# Fitting a nanobody to a DUF6894 protein

The target is a DUF6894 domain-containing protein from the Rhizobium/Agrobacterium group.

Target sequence: MAIYFFHLRDGETFEEDTVGVELEDVDSARTEAIVAAREMLAEQITLGAPIGNPIFEVCEGDHVVIFKLVFRDILHS

Starting nanobody (VHH): QVQLVESGGGLVQAEGSLRLSCLVSGDVPDLNSMGWYRQAPGKQREFVARIRGDGDTSYADSVRGRFTISKDNSKKTLYLQMGSLQPEDTAVYYCRLGPARHYWGQGTQVTVSS

The two are predicted to dock like this:
């Protein structure tokens, strides 16, 4: 169990996740990132809004990024 | 642990107004990205409004001009001011906290009668 922070970067825009979520492990954090990104992309498509190039920068504890998830990559699985 | 509790729902006549609140409890230093969603019976949950950490807002087309999202970080509360309500706005309304959709409330029922 650890606390994972899902920061969102979209070009020059950066939104810090100040809350975090307790998950079993890094695999759980990666799964959560994929699910969240898929839902966020679906919302943008439904609204007819630009999707940009958003990326999750996922941290465990401190500001050290343990992995990144590029939203556009989930469209190709 | 963080919890979200919605309130302010109820029964209202068409063209009426309601203000929903979502209280965030737990150790949350700053509210960041938050949103409102709704689910009518037999339908999928749909996006209503979103407010980012910097205060930027987005609305579904069906509510634009009628609903206003806001937050008060000092009170740890998200608001949705709903005006010109129509029967089609009848749904359970949920609040969400975080860019990655980690935390959801249990919902508050809004019923708009004709």
């Amino acid at each position: 169990m650890a606390i994972y922070f899902f920061h969102l970067r979209d070009g020059e825009t950066f939104e810090e996740d100040t809350v975090g979520v307790e998950l079993e492990d890094v695999d759980s954090a990666r799964t959560e990132a994929i699910v969240a990104a898929r839902e966020m992309l679906a919302e943008q498509i439904t609204l007819g809004a630009p999707i940009g190039n958003p990326i999750f920068e996922v941290c465990e504890g401190d500001h050290v990024v343990i992995f990144k998830l590029v939203f556009r990559d989930i469209l190709h699985s | 642990q963080v919890q979200l509790v919605e309130s302010g729902g109820g029964l209202v006549q068409a063209e009426g107004s309601l203000r929903l609140s979502c209280l965030v409890s737990g150790d949350v230093p700053d509210l960041n990205s938050m949103g409102w969603y709704r689910q009518a019976p037999g339908k999928q949950r749909e996006f209503v409004a979103r407010i980012r950490g910097d205060g930027d807002t987005s609305y579904a087309d069906s509510v634009r001009g009628r609903f206003t999202i806001s937050k008060d970080n000092s009170k740890k509360t998200l608001y949705l001011q709903m005006g010109s309500l129509q029967p089609e706005d009848t749904a359970v309304y949920y609040c969400r906290l975080g860019p990655a959709r980690h935390y959801w409330g249990q919902g508050t029922q809004v019923t708009v009668s004709s």

The site on the target combines an acidic strand and loop running from Glu15 to Val21, nonpolar strand residues such as Phe6 and Phe56, and a helical face bearing Glu32, Glu39 and Glu43. The starting binder meets the loop with CDR1 and CDR3, two of its complementarity-determining regions. CDR3 also reaches the phenylalanines and joins CDR2 and the framework against the helix.

All structures here are generated by computer, and every effect on binding is predicted from them rather than measured. Numbering is sequential along each chain and follows no antibody scheme. Each round swaps binder residues in the parent sequence, the best design so far.

## Round 1: Arg52Lys and Pro99Lys

In CDR2, Arg52 grazes target Glu15, while Pro99 in CDR3 rests against target Asp17. The pair of swaps comes out behind in the prediction and is dropped. The variant cannot be placed reliably on the target, so contacts offer no explanation.

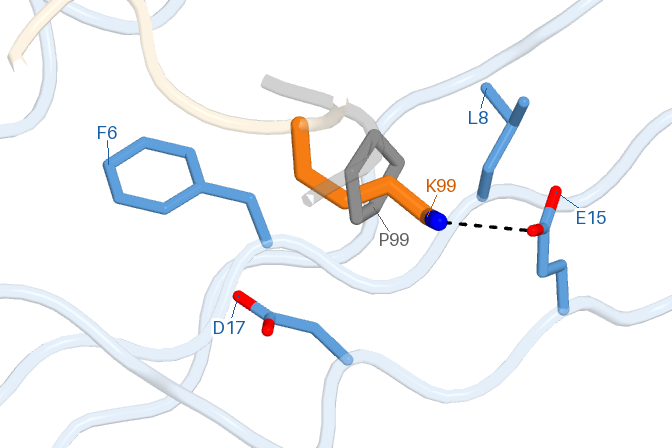
Pro99Lys, with the old side chain in gray, the new in orange, and target Phe6, Leu8, Glu15 and Asp17 in blue. Only one of the repeated predictions is pictured each time, with dashes for its possible hydrogen bonds; the description keeps to bonds found in a majority of the models.

## Round 2: Ser33Arg

Ser33 in CDR1 makes only marginal contact with target Glu15. The swap is predicted to boost binding and enters the parent sequence. Arg33 lies along Glu15 and forms a salt bridge with it, while binder Pro29 picks up target Thr18. Arginine's reach and positive charge probably suit this acidic spot.

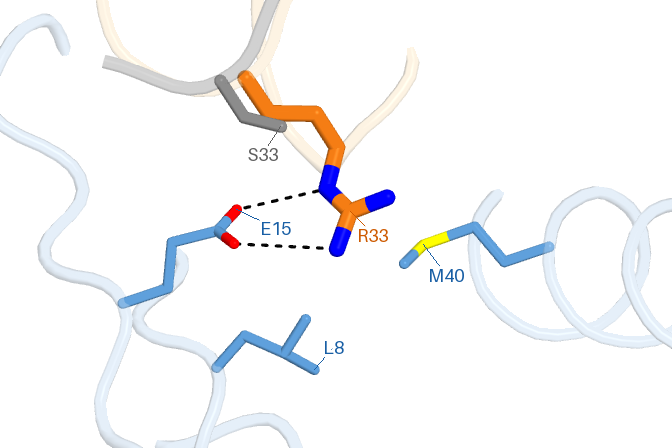
Ser33Arg with target Leu8, Glu15 and Met40.

## Round 3: Asp30Tyr and Arg101Ser

Asp30 in CDR1 has a backbone hydrogen bond to target Thr18. Arg101 in CDR3 lies along the target helix, bonding to Glu32 and pairing with Glu39. Predicted binding is essentially unchanged, and the parent stays. Tyr30 contacts target Thr18 and hydrogen-bonds to Glu16, while Ser101 has no lasting partner. Added packing, including binder Pro99 against target Met40, may offset the lost arginine.

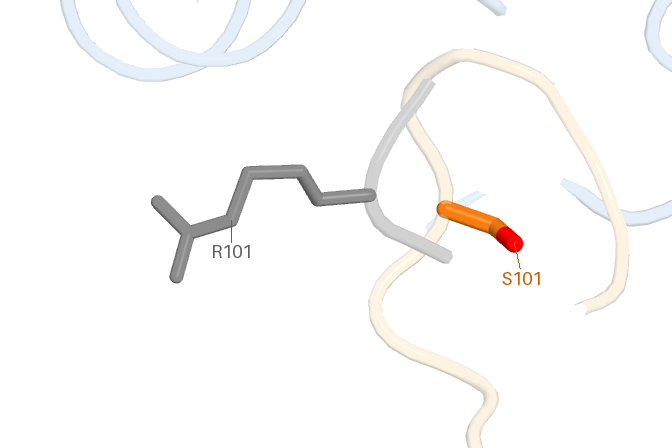
Arg101Ser, with the old binder laid onto the new pose and no target residue close enough to draw.

## Round 4: Pro99Val

In the current parent, Pro99 leans on target Phe56. Valine is favored by the calculation and is kept. It nestles against target Leu8, Glu15 and Asp17, although binder Arg101 loses its bonds to the helix. A compact, branched side chain seems to fill this space better than the proline ring.

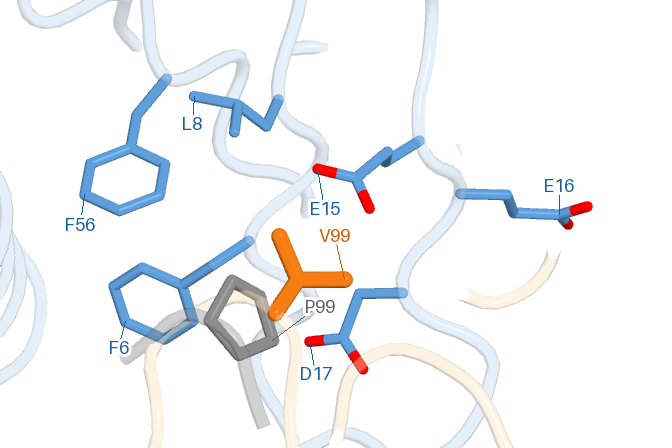
Pro99Val with target Phe6, Leu8, Glu15, Glu16, Asp17 and Phe56.

## Round 5: Asn32His and Arg33His

Asn32 in CDR1 skims the target loop from Glu16 to Val19, and Arg33 pairs with target Glu15. The result is a predicted loss, so neither swap is retained. His32 stays peripheral, and His33 hydrogen-bonds to Glu15. Trading a salt bridge for a mostly neutral ring may contribute, but the two swaps cannot be separated.

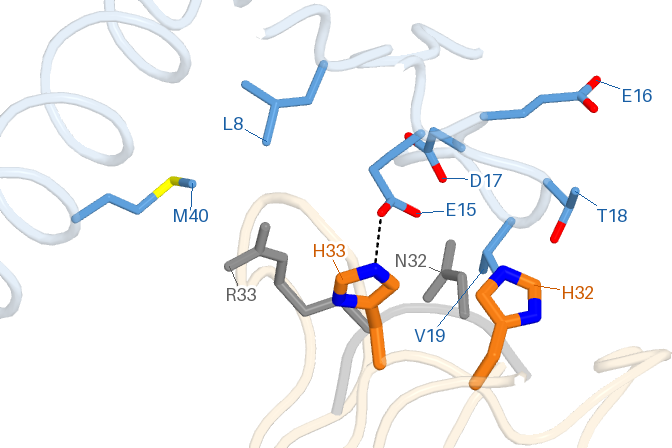
Asn32His and Arg33His with target Leu8, Glu15 to Val19, and Met40.

## Round 6: Ser58Thr and His102Gln

Ser58 in CDR2 has no persistent partner, whereas His102 in CDR3 touches target Phe6 and Val21 and hydrogen-bonds to target Glu32. This variant outperforms the parent in silico and replaces it. Gln102 hydrogen-bonds to target Asp17 and the Gly20 backbone while staying against Val21. Thr58 only brushes target Leu47, so the amide's fit to the loop is the likelier cause, though it is not tested alone.

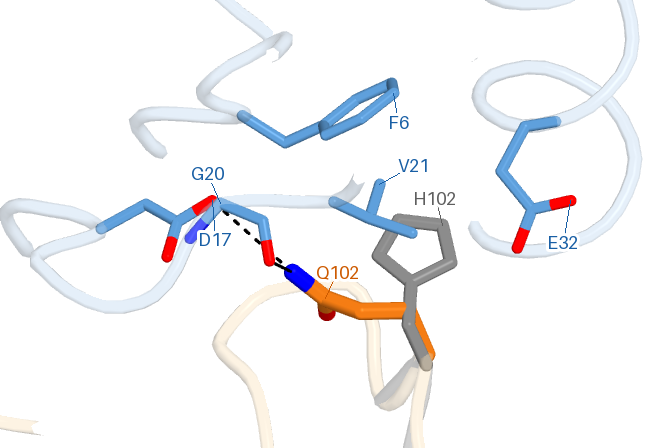
His102Gln with target Phe6, Asp17, Gly20, Val21 and Glu32.

## Round 7: Asn32Lys, Arg33Phe and Arg101Lys

Asn32 now hydrogen-bonds to target Thr18. Salt bridges join Arg33 to target Glu15, and Arg101 to target Glu39 and Glu43. The calculation strongly disfavors the trio, which is discarded. The binder shifts, bringing Lys32 and Phe33 against target Glu15 and Lys101 against target Val21. Binder Arg96 also loses its bridge to Glu39, suggesting broad disruption of charge pairing.

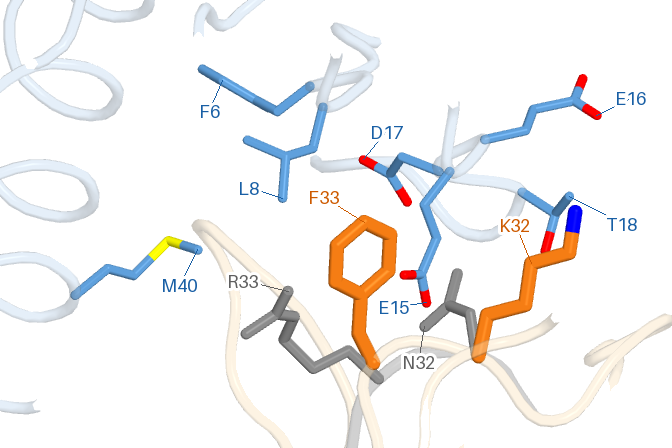
Arg33Phe and Asn32Lys with target Phe6, Leu8, Glu15 to Thr18, and Met40.

## Round 8: Leu97Thr

Leu97 in CDR3 sits against target Val19. The prediction comes out about level, and leucine remains. Thr97 makes no stable contact, but binder Val2 meets Val19 and CDR1 gains contacts with the target loop, which may compensate.

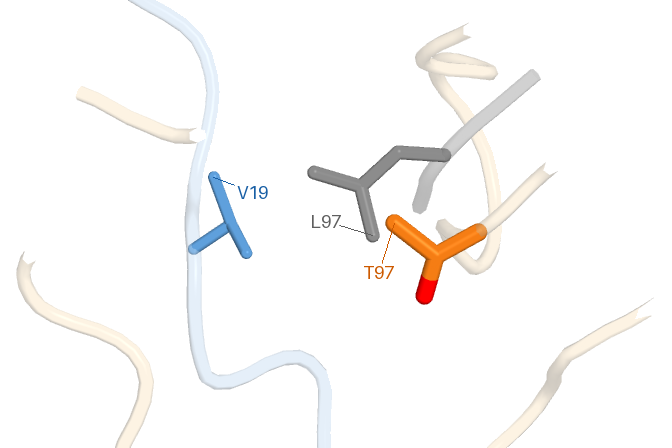
Leu97Thr with target Val19.

## Round 9: Arg33Ser and Arg101Gly

Arg33 pairs with target Glu15, and Arg101 with target Glu39 and Glu43. The calculation finds little difference, leaving the parent in place. Those salt bridges vanish, but Ser33 and the binder's Gly53 backbone hydrogen-bond to Glu15. Hydrogen bonds may substitute for charge pairing in this setting, or the swaps may have opposing effects.

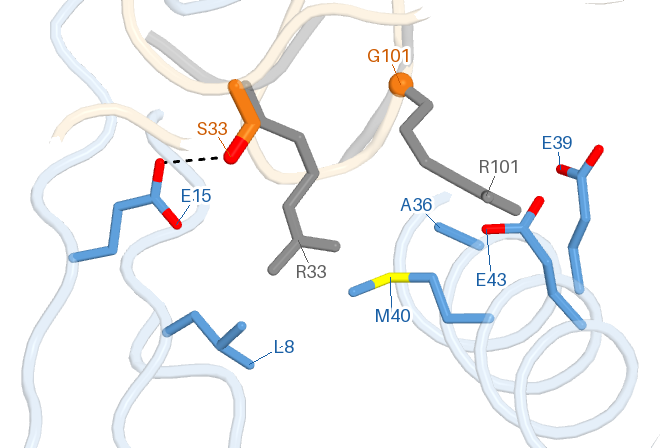
Arg101Gly and Arg33Ser with target Leu8, Glu15, Ala36, Glu39, Met40 and Glu43.

## Round 10: Asp30Ser and Asn32Gly

Both CDR1 residues hydrogen-bond to target Thr18, Asp30 by a backbone bond. Together the swaps bring a predicted gain and are carried forward. Ser30 preserves that bond, while Gly32 hardly reaches Thr18. No new contact explains the gain, though removing a negative charge near an acidic target could help.

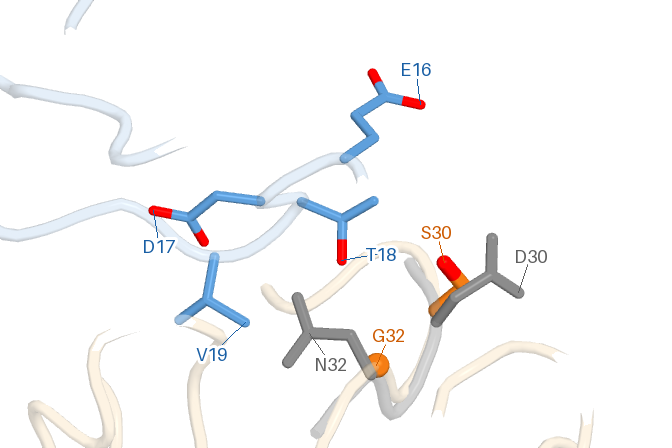
Asp30Ser and Asn32Gly with target Glu16 to Val19.

## Round 11: Val28Ile and Arg52Thr

Val28 in CDR1 lightly touches target Val19, and Arg52 skirts target Thr13 and Glu15. The variant underperforms in silico and is set aside. Ile28 remains marginal and Thr52 settles against Glu15, but binder Val99 loses target Leu8 and Glu15. The cost may therefore lie in a less well seated CDR3.

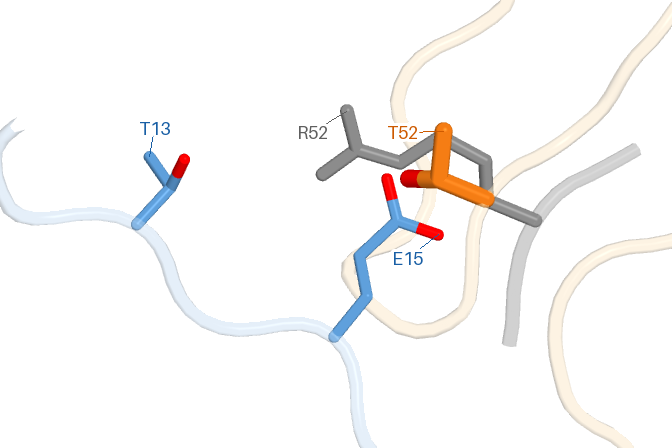
Arg52Thr with target Thr13 and Glu15.

## Round 12: Thr58Leu and Gln102Arg

Thr58 just reaches target Leu47, and Gln102 bonds to target Asp17 and Gly20. A large predicted loss follows, and the parent stands. Leu58 now presses against Leu47, while Arg102 keeps target Val21 but neither hydrogen bond. Binder Arg50 also loses its bridge to target Glu43. The added packing apparently cannot repay the lost polar contacts.

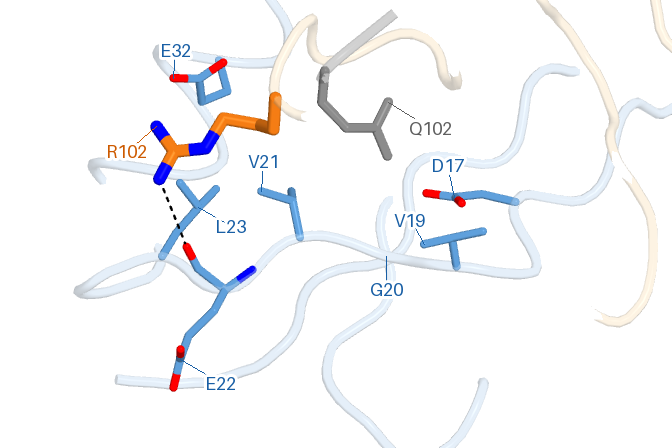
Gln102Arg with target Asp17, Val19 to Leu23, and Glu32.

## Round 13: Arg52Ser and Gln102Arg

Arg52 sits at the fringe of target Thr13 and Glu15, while Gln102 holds the target loop. This combination comes out far behind in the prediction and is not kept. Ser52 scarcely meets Glu15. Arg102 finds a salt bridge with target Glu39, but the loop bonds disappear and binder Val99 loses packing. Two large setbacks sharing Gln102Arg suggest that glutamine's hydrogen bonds matter more here than complementary charge.

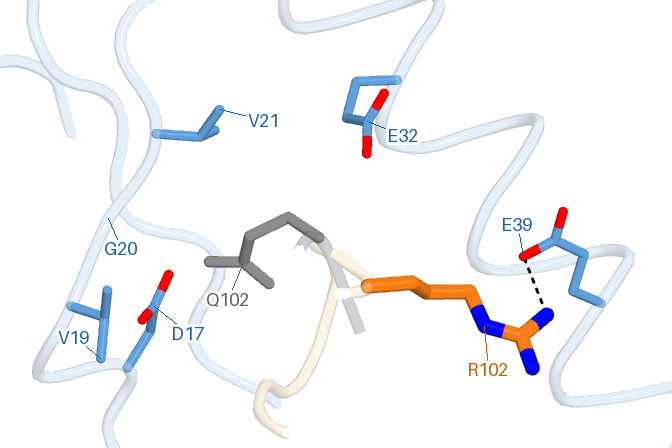
Gln102Arg with target Asp17, Val19 to Val21, Glu32 and Glu39.

## Round 14: Arg33Asn, Gly53Met and Arg101Tyr

Arg33 pairs with target Glu15, which Gly53 in CDR2 only grazes, and Arg101 pairs with target Glu39 and Glu43. The swaps are predicted to diminish binding and are dropped. Asn33 and the Met53 backbone hydrogen-bond to Glu15, and Tyr101 to Glu43. Since round 9 tolerates losing both arginines, the fit of their replacements or the broken bridge between binder Arg96 and Glu39 may be responsible.

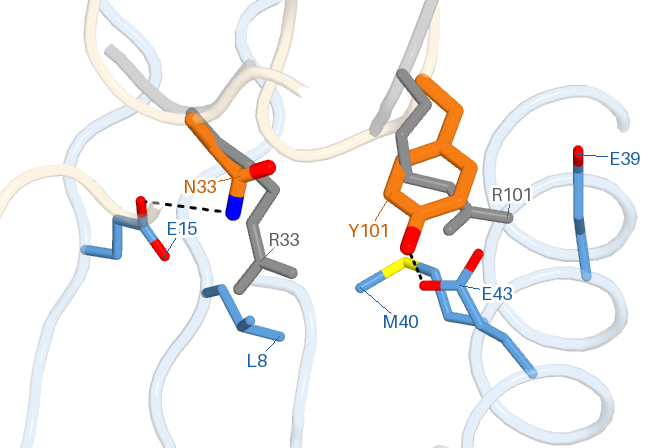
Arg101Tyr and Arg33Asn with target Leu8, Glu15, Glu39, Met40 and Glu43.

## Round 15: Arg96Asn and Ala100Trp

In CDR3, Arg96 bridges to target Glu39 and Ala100 tucks against target Phe6 and Phe56. The pair is heavily disfavored by the calculation, so the parent continues. Asn96 disengages. Trp100 additionally reaches target Val21 and Ala36, but binder Arg33, Arg101 and Gln102 each lose packing. Crowding by the indole, the missing salt bridge, or both could account for the result.

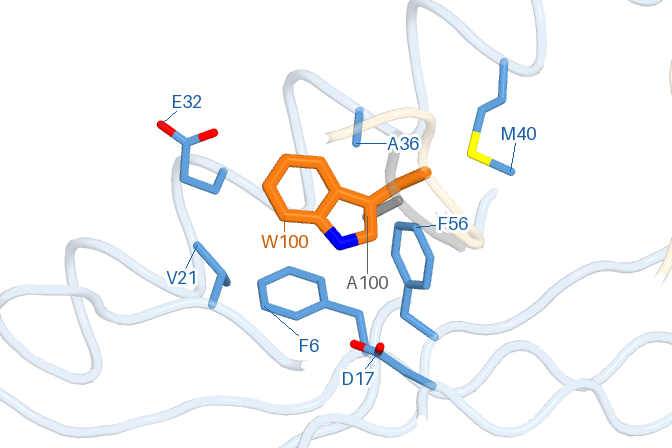
Ala100Trp with target Phe6, Asp17, Val21, Glu32, Ala36, Met40 and Phe56.

## Round 16: Gly53Leu

Gly53 has only a glancing contact with target Glu15. The variant underperforms badly in silico and is not adopted. Leu53 gains a backbone hydrogen bond to Glu15 and rests on target Glu16, but CDR3 rearranges. Arg96 switches from target Glu39 to Glu43, Arg101 reaches target Val21 and Glu32, and Val99 leaves target Leu8 and Glu15. These wider changes probably outweigh the local gain.

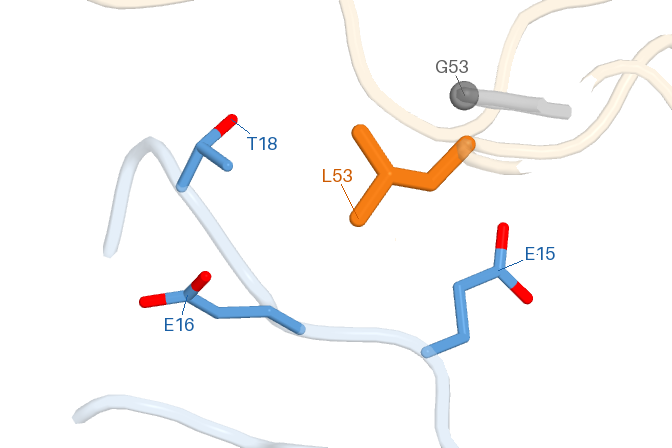
Gly53Leu with target Glu15, Glu16 and Thr18.

## Round 17: Val28Ile, Gly53Leu and Arg101Gly

Val28 and Gly53 brush target Val19 and Glu15 respectively, while Arg101 engages target Glu39, Met40 and Glu43. The trio comes out ahead in the prediction and becomes the parent sequence. Ile28 fits against Val19, Leu53 covers target Glu15 and Glu16 with a backbone bond to the former, and Gly101 releases the helix. Unlike in round 16, binder Arg96 and Val99 keep their partners. Removing the long arginine may let CDR3 stay seated alongside Leu53, although Ile28 could also contribute.

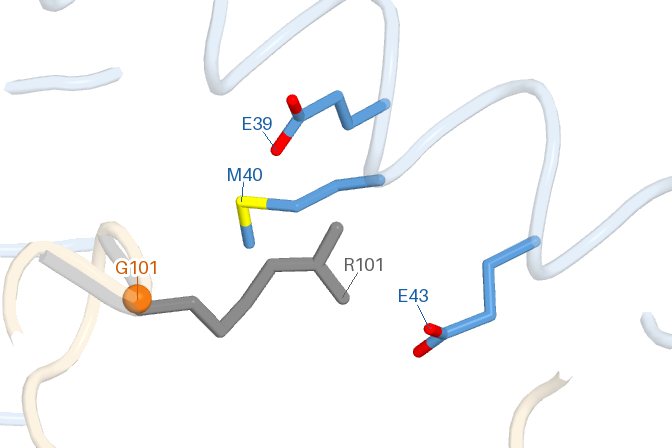
Arg101Gly with target Glu39, Met40 and Glu43.

## Round 18: Leu31Ile, Leu53Val and Ala100Ser

Leu31 in CDR1 skims target Thr18 and Val19, Leu53 lies over target Glu15 and Glu16, and Ala100 contacts target Phe6. The swaps are predicted to diminish binding sharply, and none is kept. No dependable binding geometry emerges. A hydroxyl may be unwelcome beside Phe6, but there are no contacts to confirm this.

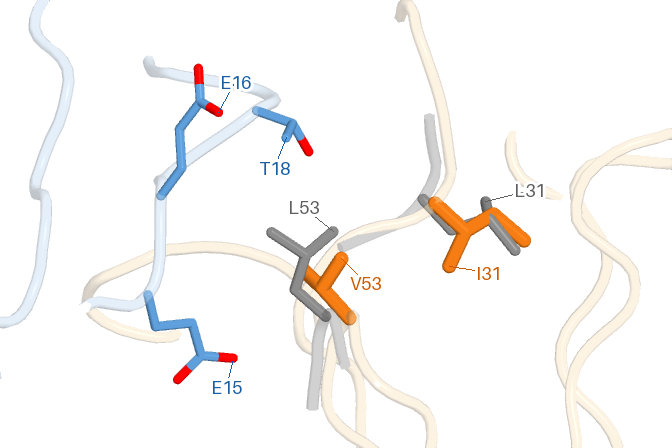
Leu53Val and Leu31Ile, laid onto the earlier design's pose, with target Glu15, Glu16 and Thr18.

## What this target wants

The best design is that of round 17, which comes out far ahead of the start in the prediction and has a confidently modelled interface. It carries Val28Ile, Asp30Ser, Asn32Gly, Ser33Arg, Gly53Leu, Ser58Thr, Pro99Val, Arg101Gly and His102Gln.

Final sequence: QVQLVESGGGLVQAEGSLRLSCLVSGDIPSLGRMGWYRQAPGKQREFVARIRLDGDTTYADSVRGRFTISKDNSKKTLYLQMGSLQPEDTAVYYCRLGVAGQYWGQGTQVTVSS

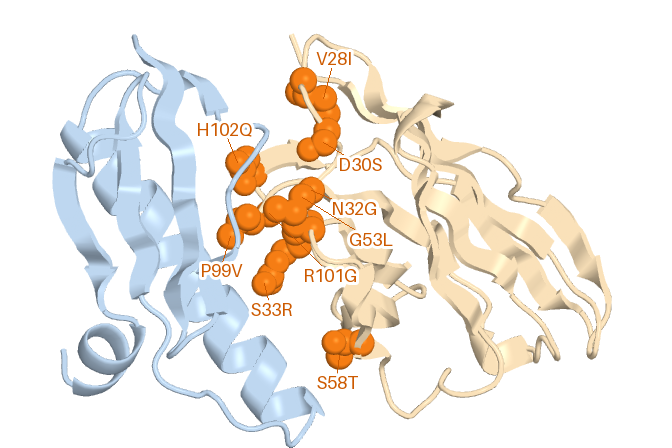
The final complex, with the target in pale blue, the binder in pale orange and side chains that differ from the start as orange spheres.

The predictions favor a close fit along the target from Glu15 to Val21. Binder Arg33, for charge pairing, and Val99, for compact packing, each have support from a single swap. Combined swaps point to a hydrogen-bonding amide at binder position 102, a small nonpolar residue at 100, and small neutral residues at 30 and 32. Binder Ile28 and Tyr103 cover target Val19. On the helix, binder Arg96 and Arg50 pair with target Glu39 and Glu43, supported by framework Tyr37 and Phe47, though of these only Arg96 is ever swapped.

The calculations disfavor variants with arginine at 102, and those with tryptophan or serine at 100, always in the company of other swaps. Leucine at 53 is favored together with Ile28 and Gly101 but strongly disfavored alone. Acidic as the target is, the salt bridges from position 101 appear dispensable, and the predictions generally favor keeping CDR3 seated against the strand and loop over adding contacts that displace it.